The surface this minibinder covered was a patch of loops and strands, with exposed hydrophobic side chains among acidic ones, on an EfeO-type cupredoxin-like domain-containing protein from Rhodospirillales.

Target sequence: MKIQSGLIAATLVLGSIFSVASGSTDALADDARIIKVEIQDHKFTPDRIEVAAGETFILEVSNRDPLPEEFESMALHIEKVIAGHTDGKIRINGLEAGEYAFIGEFHADQANGVIVVK

Starting binder: QRRYTRELRDARGRRYSLTVTLDEDDEGSLANAAIAVRKAIRKMPDLAKSPDARKVVEDFLRLALERGEDFPPSLRFRPGRVRITLEELPQ

Nothing was measured at the bench: every structure and every effect described here was computed.

At the start, binder residues I35 (helix 1), V57 and L61 (helix 3) gathered around the target's F106. The binder's K39, R42 and R54 paired with target acids, while F71 and P72, in a loop, rested on the target's P68 and V81. All mutations below were in the binder, and each mutant was compared with the current lead, initially this design.

A34->F was predicted to be harmful. The helix 1 alanine had only grazed the target's F106, and with phenylalanine there the complex could not be modelled reliably. A ring probably did not fit so close to F106.

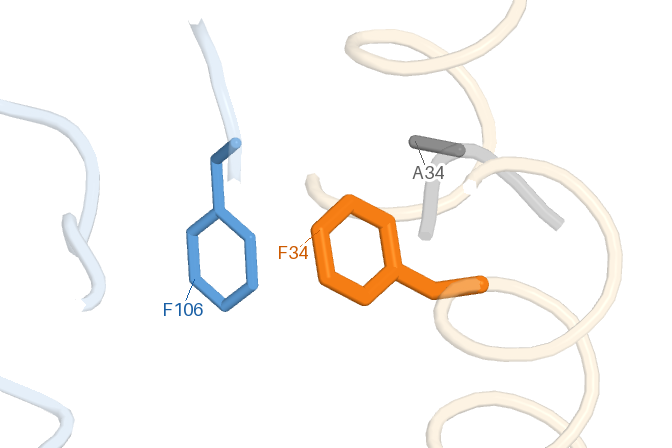
A34->F beside the target's F106, with the old side chain in gray, the new one in orange and target residues in blue. The close-ups each come from a single predicted structure, whose polar contacts are dashed; the discussion ignores those that don't recur across predictions.

I35->T/L65->V left predicted binding about unchanged. Position 35 drew back from the target's F106, and position 65, on helix 3, from L67. Both smaller side chains made only glancing contact, suggesting that the original packing contributed little.

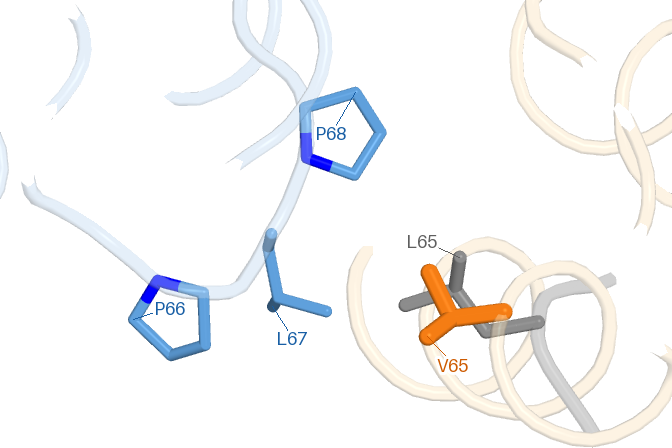
L65->V with the target's P66, L67 and P68.

E58->D gave higher predicted affinity and became the current lead. The shorter acid on helix 3 kept the hydrogen bond to the target's H107 and the contact with L67, but stopped packing against H107. As the binder shifted, its L61 reached L67 and its P73 reached K80, while its R54 left H107. Holding the same hydrogen bond on a shorter side chain may have let the helix settle better.

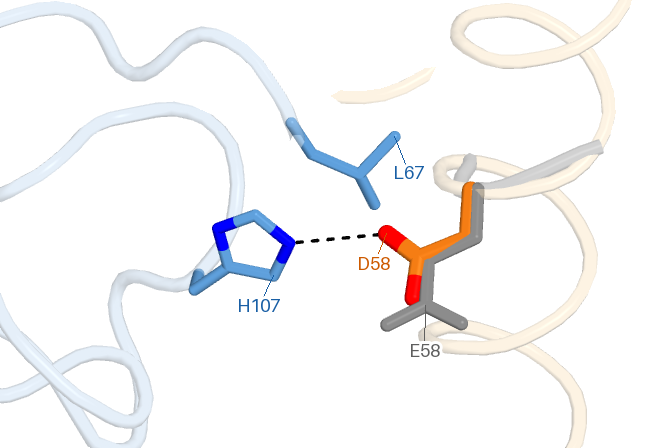
E58->D with the target's L67 and H107, the old binder overlaid on the new pose.

L61->W sharply reduced predicted binding. The leucine had nestled among the target's L67, P68 and F106, whereas the mutant had no dependable docked structure. Tryptophan is hydrophobic too, but was probably too bulky for that space.

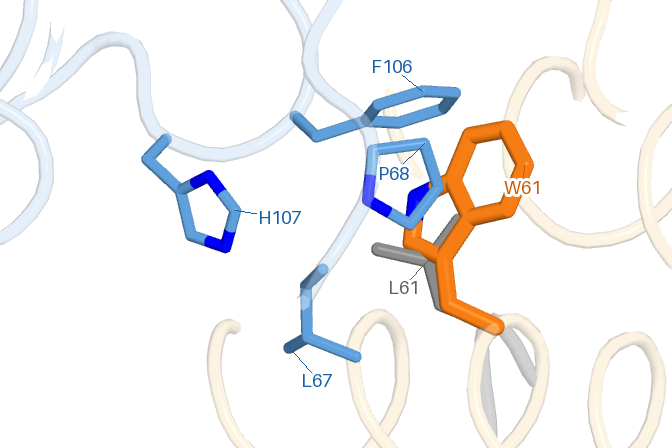
L61->W overlaid on the earlier pose, with the target's L67, P68, F106 and H107.

K39->L/F71->Y was predicted to be very harmful. The lysine had formed a salt bridge with the target's E72, and the phenylalanine had lain against P68 and V81. With no trustworthy model of the mutant complex, the lost charge and the added hydroxyl both remained suspects.

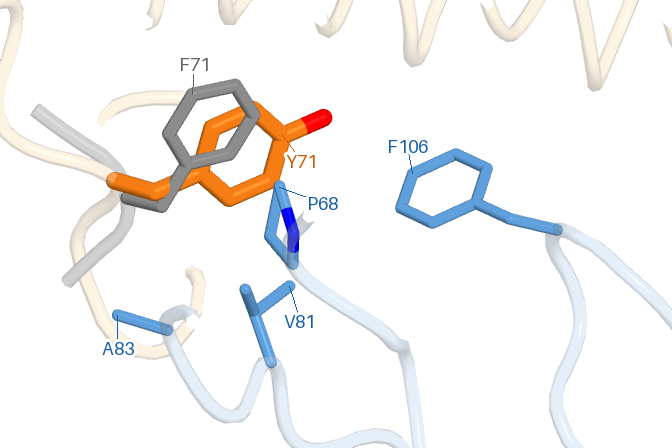
F71->Y with the target's P68, V81, A83 and F106.

I84->V was predicted to be harmless. Neither side chain at this strand 3 position touched the target consistently, so trimming a methyl group made no evident difference.

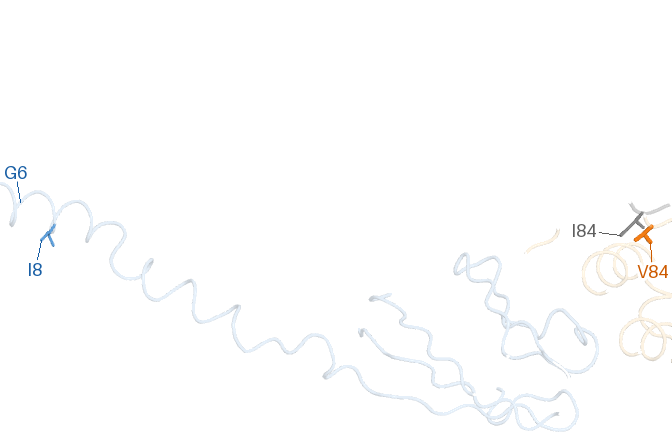
I84->V with the target's G6 and I8.

I35->R/E88->Y improved predicted binding, and both mutations were carried forward. Like the isoleucine, R35 lay against the target's F106, but it also formed salt bridges with E70 and E105. Arginine's greasy stem and charged tip suit an aromatic ring bordered by acids. On strand 3, Y88 touched the target's I3, where the glutamate had had no lasting partner. The binder moved, bringing its A34 onto F106 and costing its R42 the salt bridges to E72 and E105. Neither mutation was tested alone, so the credit could not be divided.

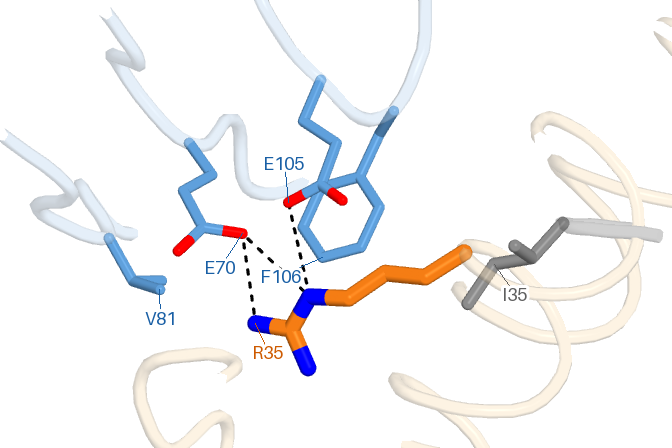
I35->R with the target's E70, V81, E105 and F106.

With A34->D/F71->I, predicted affinity was far lower. The binder's A34 had been against the target's F106 and its F71 against P68, but the mutant could not be placed with any certainty. Burying a carboxylate beside a phenyl ring is costly and offered one explanation, though the branched isoleucine may have contributed.

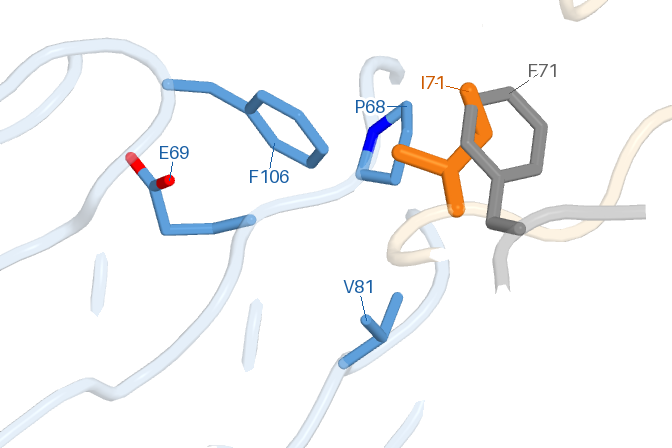
F71->I overlaid on the earlier pose, with the target's P68, E69, V81 and F106.

R38->A/P73->D was predicted to be helpful and became the current lead. On helix 1, position 38 gave up a salt bridge with the target's D109, and the alanine sat directly on F106. In the loop, where proline had only brushed the target, D73 lay against K80 and hydrogen-bonded to the V81 backbone. The binder repositioned, and its R42 reached the target's A108 and the backbone of E105. A closer helix, a better anchored loop or both could have explained the gain.

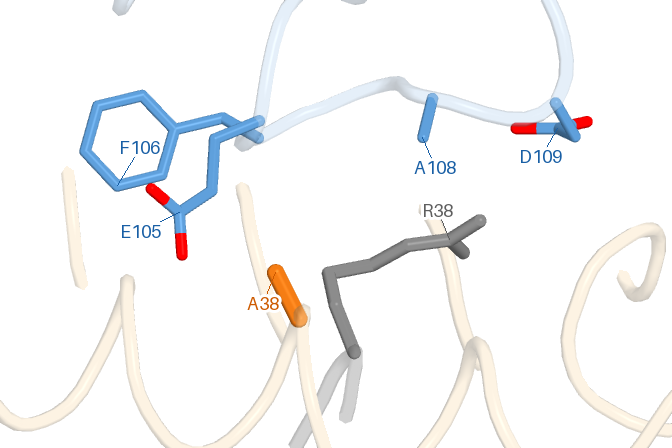
R38->A with the target's E105, F106, A108 and D109.

K39->F/V57->R reduced predicted binding greatly. The lysine had leaned on the target's E105, while F39 found no stable partner. R57 traded valine's packing on F106 for a hydrogen bond to its backbone and contacts with H107, D109 and Q110. Elsewhere, the binder's A34 left F106 and its R42 lost the E105 backbone. New polar contacts apparently could not replace a snug fit around the ring, although either mutation could have been responsible.

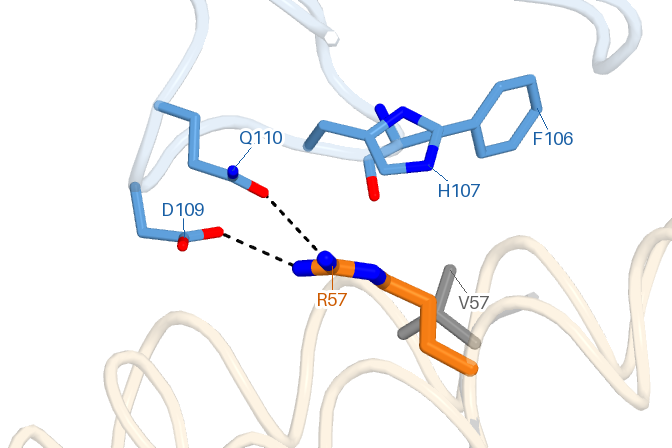
V57->R with the target's F106, H107, D109 and Q110.

For R54->S/F71->A, predicted binding was essentially unchanged. On helix 3, serine hydrogen-bonded to the target's H107 in place of arginine's contacts with D109 and Q110. A71 lost hold of P68 and V81, but the binder shifted and its L75 and F77 covered those residues instead. That substitution by neighbors may have been why the ring was dispensable here.

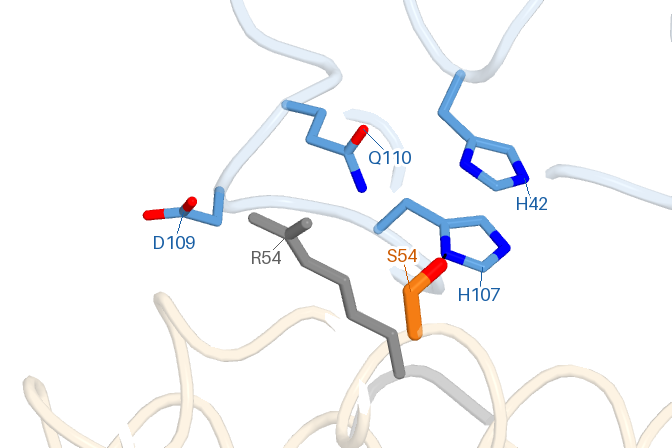
R54->S with the target's H42, H107, D109 and Q110.

A38->N/L75->F lowered predicted affinity. N38 stayed on the target's F106 and added a hydrogen bond to the E105 backbone, while F75, in the loop, turned a faint contact with E79 into a backbone hydrogen bond. However, the binder's A34, K39 and R42 lost contacts with F106 or E105, so the larger residue at 38 may have propped helix 1 away.

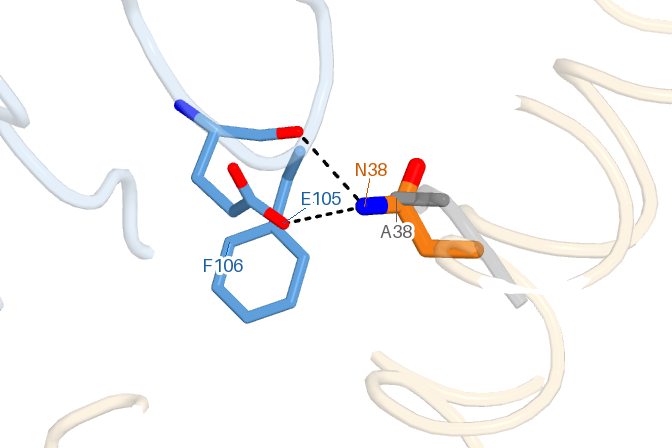
A38->N with the target's E105 and F106.

P72->S/D73->N was predicted to be roughly neutral. The proline had only skimmed the target's V81, but the aspartate had engaged K80 and V81. Neither replacement kept a regular contact, and the binder's S74 lost its hydrogen bond to E79. This stretch of loop therefore seemed to carry little of the interface.

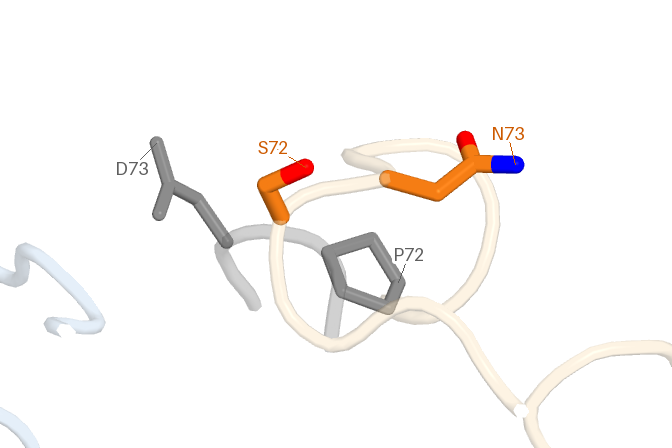
P72->S/D73->N, with the old binder overlaid on the new pose and no target residue near enough to draw.

Predicted binding was much reduced by A34->L/R54->N. L34 still touched the target's F106, and N54 kept a hydrogen bond to D109 in place of the salt bridge. The binder's R42 moved from the E105 backbone to E72 and I103, and loop bonds to V81 and E79 disappeared. Since losing R54 had been tolerated in another pair, and phenylalanine alone at 34 had hurt, the extra bulk of leucine was the likelier cause.

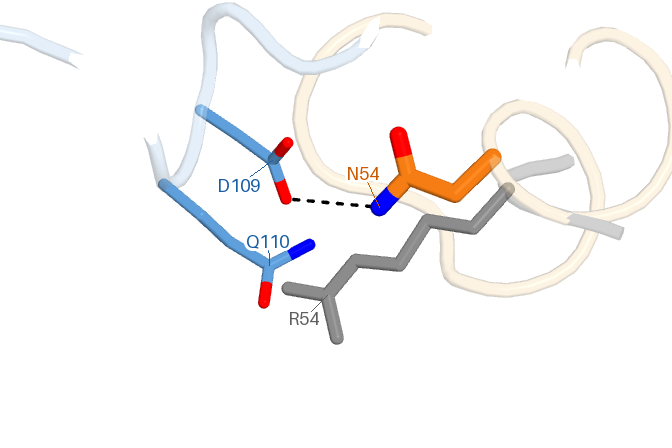
R54->N with the target's D109 and Q110.

L61->F/F71->Y gave much lower predicted affinity. F61 kept leucine's contacts with the target's L67 and F106 and added P68, while Y71 kept P68 but lost V81. The binder was displaced, with its A34 and V57 both coming off F106. As with tryptophan, a ring at 61 may have crowded the center, but the tyrosine had also appeared in an earlier poor mutant and could not be cleared.

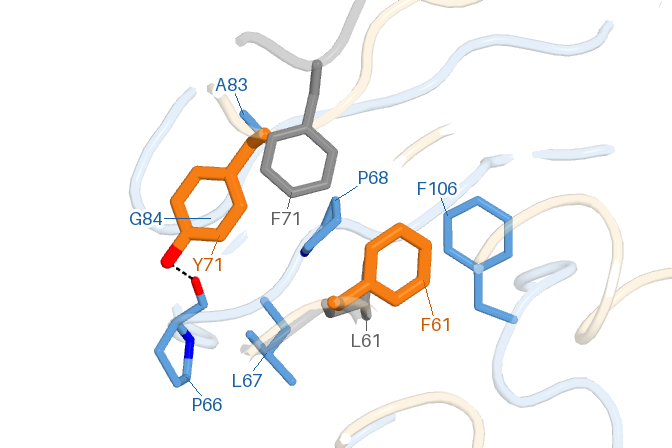
L61->F/F71->Y with the target's L67, P68 and F106, the old binder overlaid on the new pose.

R35->Y/R42->E was predicted to be harmful. Y35 lay against the target's E70, E105 and F106 but could not form arginine's salt bridge to E70. The binder's E42 put a negative charge beside E105, where arginine had bonded to the backbone. Both mutations removed positive charge facing an acidic surface, a plausible reason for the loss.

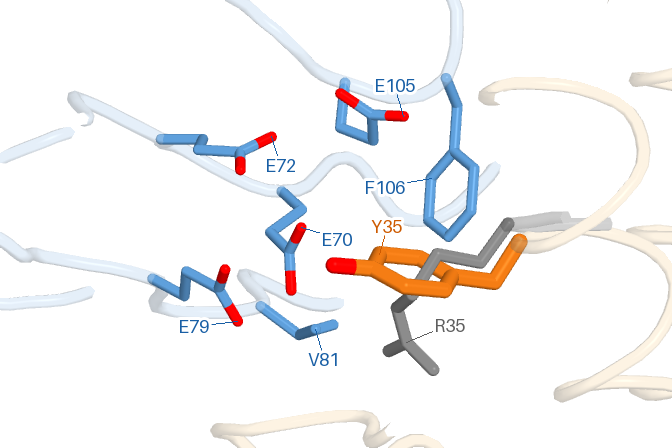
R35->Y with the target's E70, E72, E79, V81, E105 and F106.

With A38->H/F71->V, predicted binding was heavily reduced. The alanine had sat on the target's F106 and the phenylalanine on P68 and V81, and no credible complex emerged for the mutant. Histidine may have been too large at 38, as asparagine seemed to be, though the valine's share was unknown.

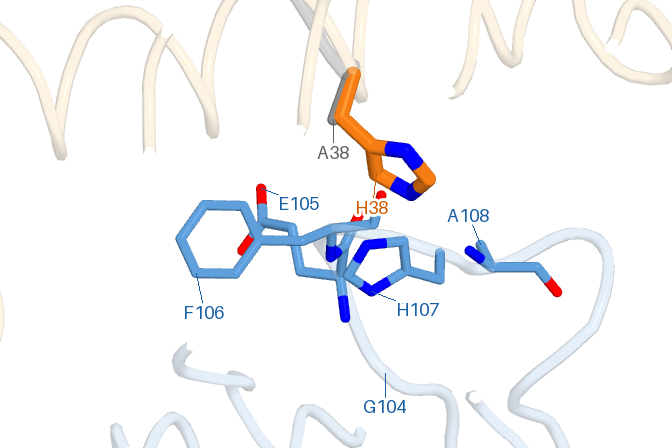
A38->H overlaid on the earlier pose, with the target's E105, F106 and H107.

The best design overall carried I35->R/R38->A/E58->D/P73->D/E88->Y. Its predicted binding was far better than the starting binder's, and its interface was modelled with confidence.

Final binder: QRRYTRELRDARGRRYSLTVTLDEDDEGSLANAARAVAKAIRKMPDLAKSPDARKVVDDFLRLALERGEDFPDSLRFRPGRVRITLEYLPQ

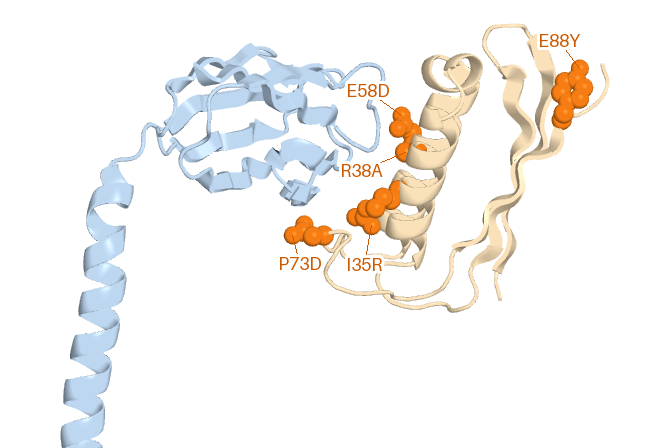
The final complex, with the target in pale blue, the binder in pale orange and the side chains that differ from the start as orange spheres.

The predictions favored a close fit around the target's F106, made from alanines at binder positions 34 and 38, a valine at 57 and a leucine at 61. Around that center, they favored a short acid at 58 for the target's H107, and long basic side chains at 35, 39 and 42 facing E70 and E105. The binder's R54, L65 and loop residues 71 to 73 accepted some substitutions, although every mutant with tyrosine, isoleucine or valine at 71 fared badly.

The clearest thing to avoid was bulk at 34 or 61, each tested alone. Paired mutations also argued against an acid at 34 or 42, arginine at 57, a hydrophobic residue at 39, and anything larger than alanine at 38. In these models, extra contacts at a mutated position were seldom worth loosening the fit around the target's F106.